Researcher: The site on this IrrE N-terminal-like domain-containing protein from Micrococcales mixes greasy helical surfaces with charged side chains and an exposed strand edge. How can a nanobody cover the nonpolar parts while satisfying the polar ones?

Target: MVDYAEGEGLLIASRSIGRHHGRYLHNKNLIILSNRITGPQAISVLAHELGHWHYGDADLEGIHTRDVEERAWRWAARLLVGPDQYAAAEHAVGPHLGAIARELGVTRQLIEAWSPHAVPHTTWRAA

Starting nanobody: EVQLLESGGGLVQPGGSLRLSCAASGRTSNIILMAWFRQAPGKERELVSEIFISGNIFYADSVKGRFTISRDNSKNTLYLQMNSLKPEDTAVYYCNALQLSSGIVSGYWGQGTLVTVSS

This is the structural model for those sequences.
Amino acid sequence: MVDYAEGEGLLIASRSIGRHHGRYLHNKNLIILSNRITGPQAISVLAHELGHWHYGDADLEGIHTRDVEERAWRWAARLLVGPDQYAAAEHAVGPHLGAIARELGVTRQLIEAWSPHAVPHTTWRAA
Amino acid sequence: EVQLLESGGGLVQPGGSLRLSCAASGRTSNIILMAWFRQAPGKERELVSEIFISGNIFYADSVKGRFTISRDNSKNTLYLQMNSLKPEDTAVYYCNALQLSSGIVSGYWGQGTLVTVSS
């Protein structure tokens, strides 16, 4: 059974974890973020590890396949960056992904995951 | 603490439509996504669709083009419009919400509403 108990929580902690930026510990229902990363790195890594939690990715010694990692990054991008938000950033700073990432306060890696599934905000009609 | 209450399930013929609702109440601030899952008899619970705080929407491949998720923030209600229903859509449908507060992510589930698609 995959039912969650009411009030069940995932804990988020900040620790020194060597060269890693974050880890999702499936068996402990815990995300650990490095205490040495910047704000944009912290929010992007947190969203990525939440993606692993969301999908129930089992992590033995921190090893994930490329497909599992890509899925978690796409999920993080969907959580953090909406189409209107992306479009406004691109308008303000141009199309370069590093500049867009800085404008939005996230990492380039997260923005790279966003681009292939962008939903045009103008699919309705011109205002 | 967030309470979720689903409604709108029922018996419908193949090709028919249903609209599911999920009313959220309680301390609903800081909800970062809401989603629909479903569980057919003898199968594991599976993700159907999600709507994120960012405005992005995800659909499982099996429902794309047939189901539409939406949220009415003024009523704190999540919807799932299900069109062109098939027997394989028969399941208990569950509303889900994730809330981030004070360094804790909490998940909440409704009780489920049964959808049966049969001749």
């Amino acid at each position: 059974m995959v039912d969650y108990a009411e009030g069940e929580g995932l804990l988020i902690a900040s620790r020194s974890i060597g060269r890693h930026h974050g880890r999702y510990l499936h068996n402990k229902n815990l995300i650990i973020l490095s205490n040495r990363i910047t704000g944009p790195q912290a929010i992007s890594v947190l969203a990525h590890e939440l993606g692993h939690w969301h999908y129930g990715d089992a992590d033995l010694e921190g090893i994930h396949t490329r497909d599992v990692e890509e899925r978690a990054w796409r999920w993080a991008a969907r959580l953090l960056v909406g189409p209107d938000q992306y479009a406004a950033a691109e308008h303000a700073v141009g199309p370069h992904l590093g500049a867009i990432a800085r404008e939005l306060g996230v990492t380039r890696q997260l923005i790279e995951a966003w681009s292939p599934h962008a939903v045009p905000h103008t699919t309705w009609r011109a205002a | 603490e967030v309470q979720l209450l689903e409604s709108g399930g029922g018996l419908v013929q193949p090709g028919g439509s249903l609209r599911l609702s999920c009313a959220a109440s309680g301390r609903t601030s800081n909800i970062i996504l809401m989603a629909w899952f479903r569980q057919a008899p003898g199968k594991e619970r599976e993700l159907v669709s999600e709507i994120f705080i960012s405005g992005n929407i995800f659909y499982a491949d099996s429902v794309k083009g047939r189901f539409t998720i939406s949220r009415d923030n003024s009523k704190n209600t999540l919807y799932l419009q299900m069109n062109s229903l098939k027997p394989e859509d028969t399941a208990v449908y569950y509303c889900n919400a994730l809330q981030l507060s004070s360094g804790i992510v909490s998940g909440y589930w409704g009780q489920g509403t049964l959808v049966t698609v049969s001749s």

Modeller: All structures and outcomes here come from a structural model, so they are plausible but untested predictions. Numbering is sequential along each chain, with no antibody scheme. The binder's CDR1 and CDR2 meet the target's W75, R78 and L79, while CDR3 runs along target residues E8 to I12 and reaches W53.

Researcher: Take L33->F with F52->S. Binder L33 rests on target W75, and binder F52 on W75, R78 and L79.

Modeller: This variant is predicted to bind much more weakly. It has no reliable placement to interpret, though serine presumably cannot cover the patch that phenylalanine does.

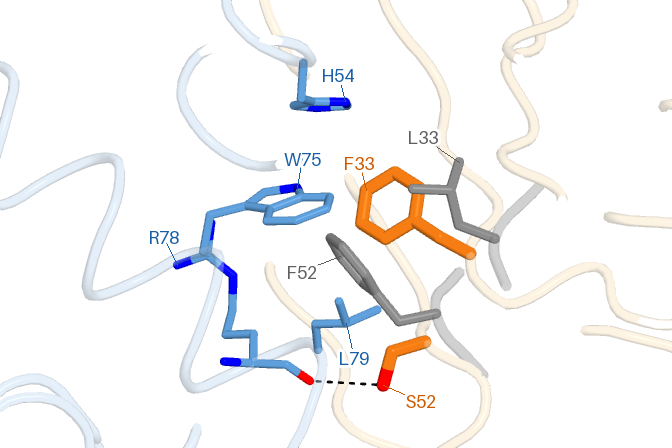
F52->S and L33->F by target H54, W75, R78 and L79, with old side chains gray, new ones orange and target residues blue. Throughout, dashed lines are the polar contacts of just the one model drawn; the text goes by what most predictions agree on, which may be fewer bonds.

Researcher: What about F58->N with S106->N? F58 lies against target R78, while S106 grazes E8 and G9.

Modeller: Predicted binding is essentially unchanged, so neither is kept. N58 still contacts R78 and adds a hydrogen bond, perhaps compensating for the lost ring. N106 stays peripheral.

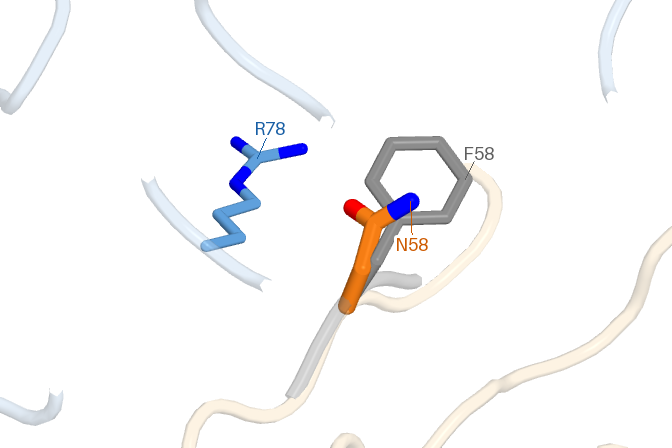
F58->N beside target R78.

Researcher: And I53->F with V105->Y? I53 brushes target L79. V105 sits against L10, L50 and W53, and pairs its backbone with L10.

Modeller: The pair is predicted to bind more weakly. F53 finds no lasting contact. Y105 reaches target I12 and L46, but the binder shifts, losing its backbone bonds to L10 and I12. Tyrosine may be too bulky to let the strands pair.

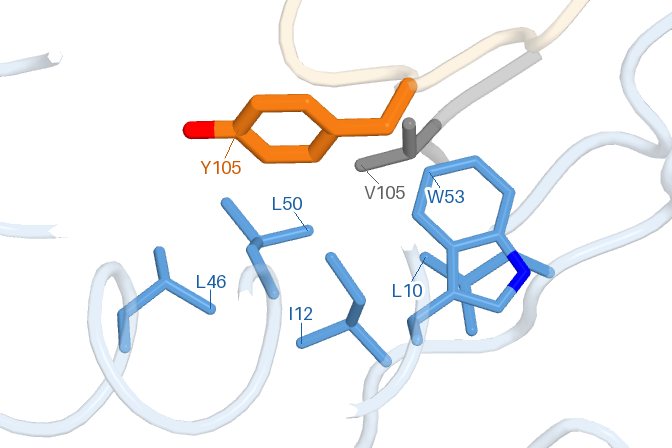
V105->Y among target L10, I12, L46, L50 and W53.

Researcher: Consider S54->E alone. The serine hydrogen-bonds to the target's R78 backbone and touches V81.

Modeller: It is predicted to bind more weakly. Glutamate bonds to target Q85 instead, the binder moves, and G103 loses its bond to target I12. A short hydroxyl apparently suits this backbone better than a long acid.

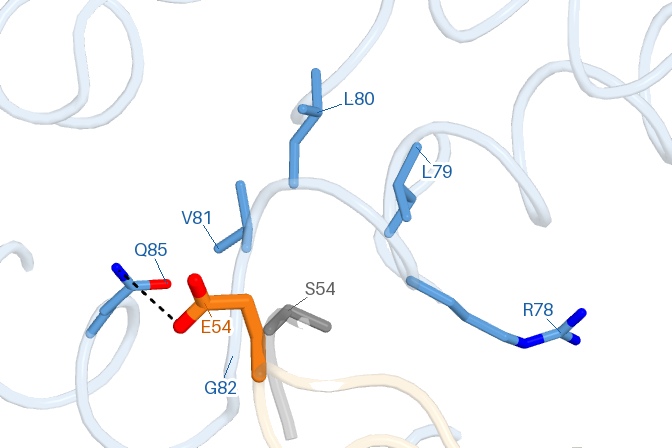
S54->E near target R78, V81 and Q85.

Researcher: How do L33->Y and S106->D fare? L33 contacts target W75, and S106 skims E8 and G9.

Modeller: They make no real difference to predicted binding, and the starting design stands. Y33 keeps W75 and hydrogen-bonds to target H54, while binder E50 swaps H54 for a salt bridge with R78. These exchanges may cancel. D106 remains marginal.

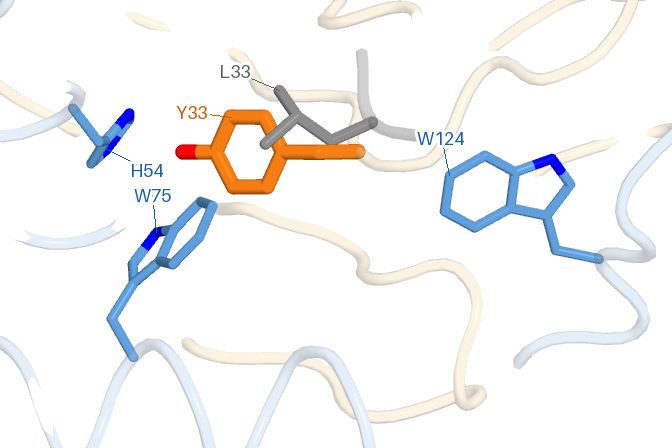
L33->Y near target H54 and W75.

Researcher: What does L98->I do? This CDR3 leucine leans on target W53.

Modeller: That variant is predicted to bind more tightly and becomes the best design so far. Isoleucine also meets W53, so the contacts don't explain the gain. Branching nearer the backbone might steady the loop.

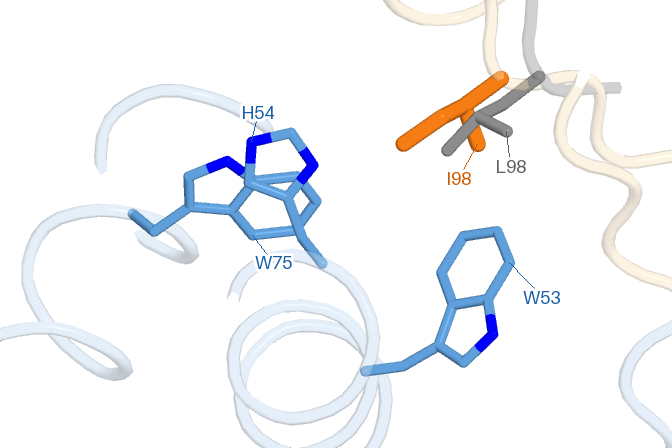
L98->I near target W53, H54 and W75.

Researcher: And I104->V? The isoleucine lies on target G9 and L11.

Modeller: Predicted binding holds about level, and I104 stays. Valine keeps G9 but loses L11, suggesting that contact contributes little.

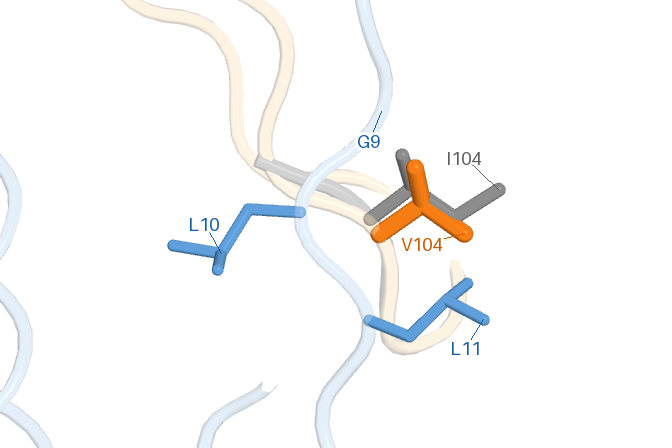
I104->V along target G9, L10 and L11.

Researcher: Take S106->R with G107->R. S106 only skirts target G7, E8 and G9, and G107 hardly reaches G7 and W53.

Modeller: Together they are predicted to bind more tightly, and both join the best design so far. R107 lies against W53 and hydrogen-bonds to target H54 and its backbone, plausibly because arginine combines reach with a flat, bond-donating tip. R106 hovers near the acidic E6 and E8. Their contributions can't be separated.

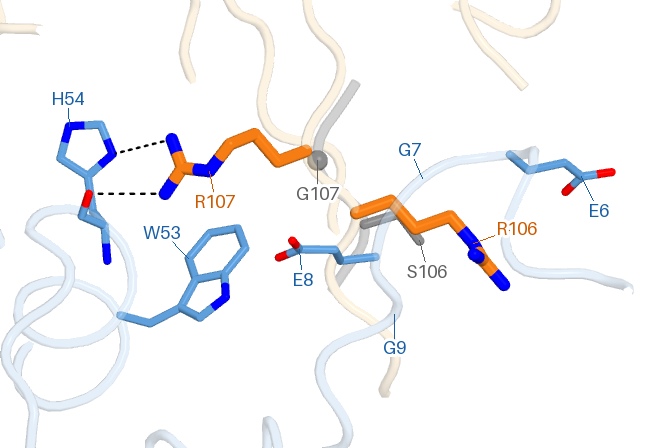
G107->R and S106->R near target E6, E8, W53 and H54.

Researcher: What about F58->L with V105->I? F58 covers target R78, and V105 nestles among L10, L50 and W53, bonded to the L10 backbone.

Modeller: These changes are predicted to make it bind more weakly. L58 retains R78, and I105 keeps valine's partners while adding I12. The contacts offer no clear cause.

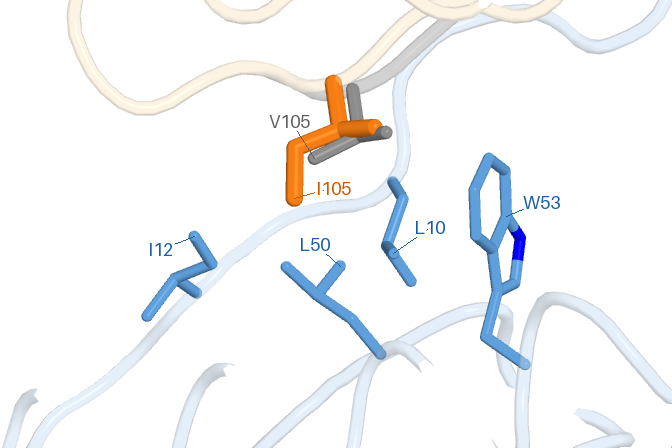
V105->I among target L10, I12, L50 and W53.

Researcher: And L33->Q with F52->R? Both original residues touch target W75, and F52 also spans R78 and L79.

Modeller: The variant is predicted to bind far more weakly. Q33 nearly loses W75. R52 keeps phenylalanine's partners and bonds to the W75 backbone, but the binder shifts, and E50 and R107 lose hydrogen bonds to target H54. Polar groups probably suit this patch poorly, especially a positive one beside R78.

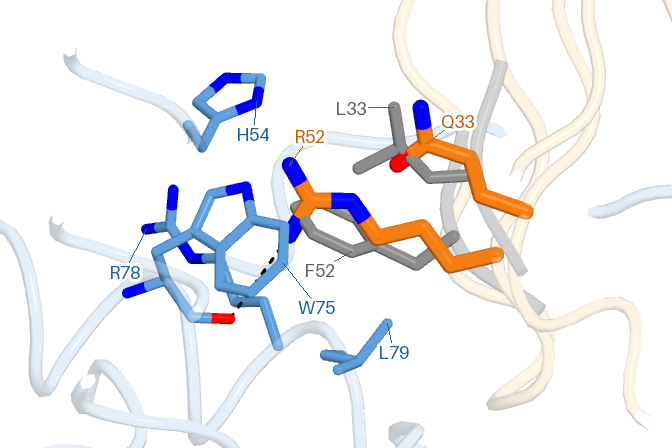
F52->R and L33->Q by target H54, W75, R78 and L79.

Researcher: Suppose I98->L comes with R107->H. Both current residues contact target W53, and R107 bonds to H54.

Modeller: Then it is predicted to bind much more weakly. L98 touches W53 and W75, but undoes an earlier gain. H107 keeps W53 without bonding to H54, perhaps for lack of reach.

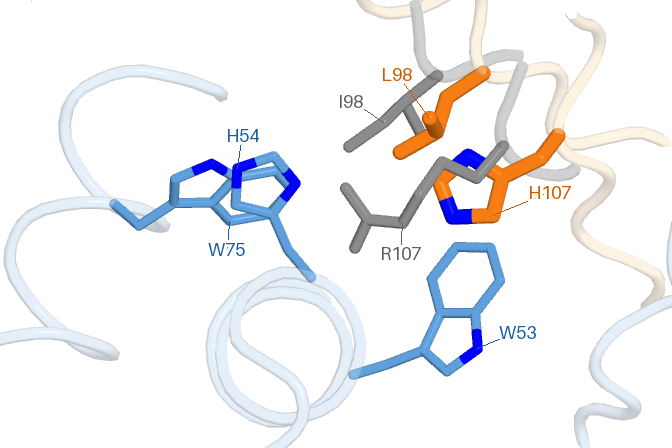
R107->H and I98->L near target W53, H54 and W75.

Researcher: How about N56->L with R106->K? N56 hydrogen-bonds to the target backbone at R78 and V81, while R106 brushes E6 through G9.

Modeller: This combination is predicted to bind more weakly. K106 stays at the fringe. L56 meets target R78, P83 and W114, but its side chain cannot hydrogen-bond, and the added greasy contact may not repay that loss.

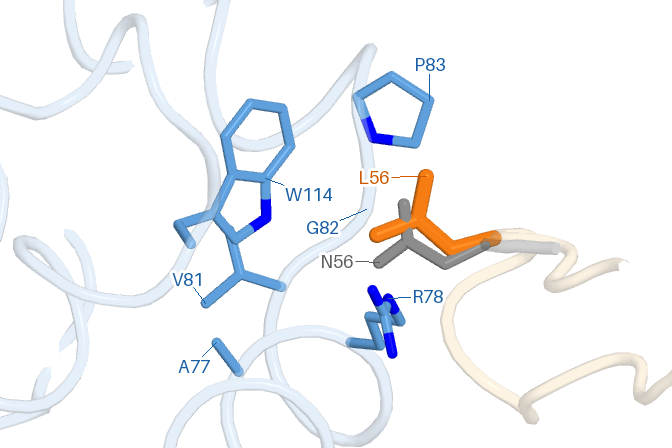
N56->L near target R78, V81, P83 and W114.

Researcher: And G55->I with R107->K? G55 grazes target P83, while R107 engages W53 and H54.

Modeller: With both, it is predicted to bind far more weakly. I55 settles against P83, and K107 keeps W53 but loses the H54 bonds. Positive charge alone may be insufficient there, though replacing glycine could also strain CDR2.

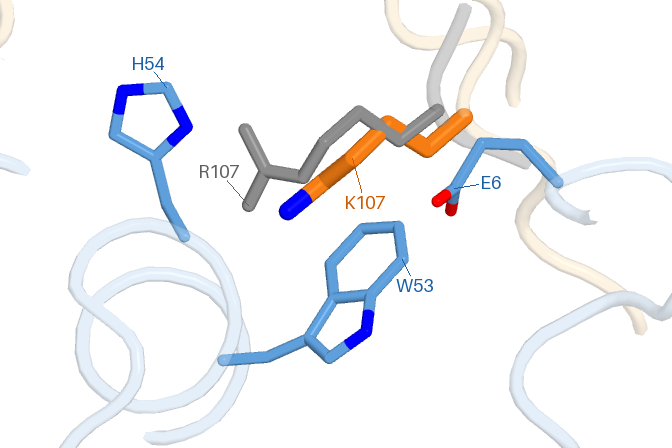
R107->K near target E6, W53 and H54.

Researcher: Consider F52->E with R106->H. F52 covers target W75, R78 and L79, and R106 lightly touches E6 through G9.

Modeller: The pair is predicted to bind much more weakly. E52 forms a salt bridge with R78 but leaves W75, and H106 remains peripheral. Charge pairing seems a poor substitute for the ring.

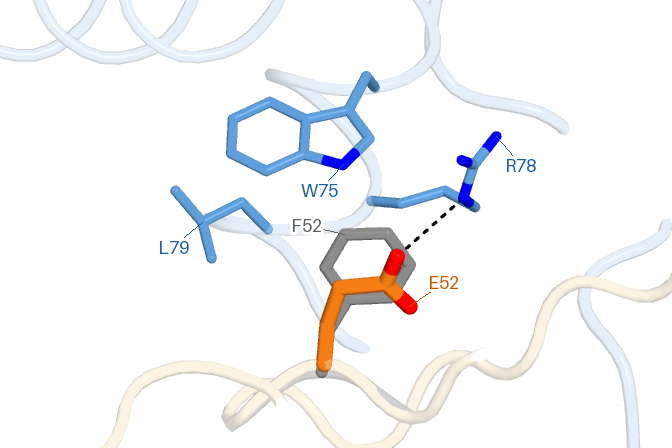
F52->E by target W75, R78 and L79.

Researcher: What of L33->Y with G103->S? L33 rests on target W75, and G103 pairs its backbone with I12.

Modeller: This variant is predicted to bind more tightly, and both changes are kept. Y33 covers target H54 and W75, although binder E50 loses its H54 bond. S103 preserves the I12 pairing, while binder I98 gains W75 and V105 gains I12. Broader packing or a stiffer loop may help, but neither change is isolated, and tyrosine brought no gain alongside S106->D.

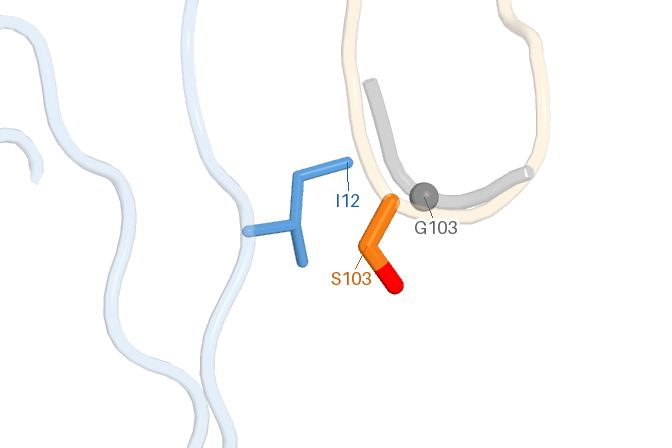
G103->S beside target I12.

Researcher: Which design comes out best overall?

Modeller: That last variant, predicted to bind far more tightly than the start. It carries L33->Y, L98->I, G103->S, S106->R and G107->R.

Final nanobody: EVQLLESGGGLVQPGGSLRLSCAASGRTSNIIYMAWFRQAPGKERELVSEIFISGNIFYADSVKGRFTISRDNSKNTLYLQMNSLKPEDTAVYYCNAIQLSSSIVRRYWGQGTLVTVSS

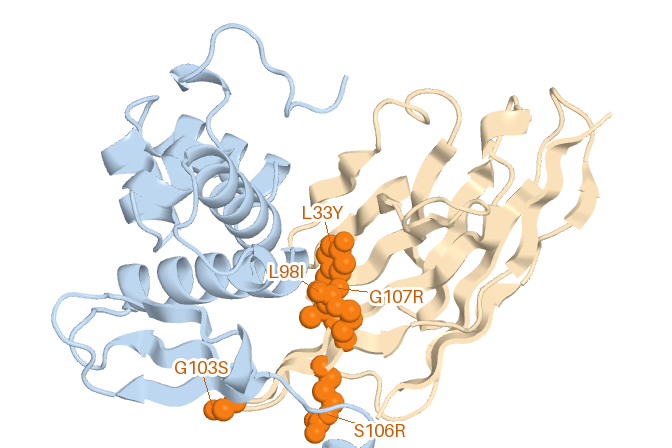
The final complex, with the target pale blue, the binder pale orange and changed side chains as orange spheres.

Researcher: So what does this target want from a binder?

Modeller: The predictions favor aromatic cover over target W75, R78 and L79, supplied by binder F52 with Y33 alongside. Short polar side chains at binder 54 and 56 satisfy the target backbone around R78 and V81. In CDR3, they favor isoleucine at 98 against W53, arginine at 107 bridging W53 and H54, and backbone pairing from 103 and 105 to I12 and L10, with a compact valine at 105. Binder positions 104 and 106 appear more tolerant.

They argue against a long acid at 54 and, less certainly because these changes came in pairs, against polar replacements at 52, bulk at 105, and giving up the hydrogen bonds at 56 or 107.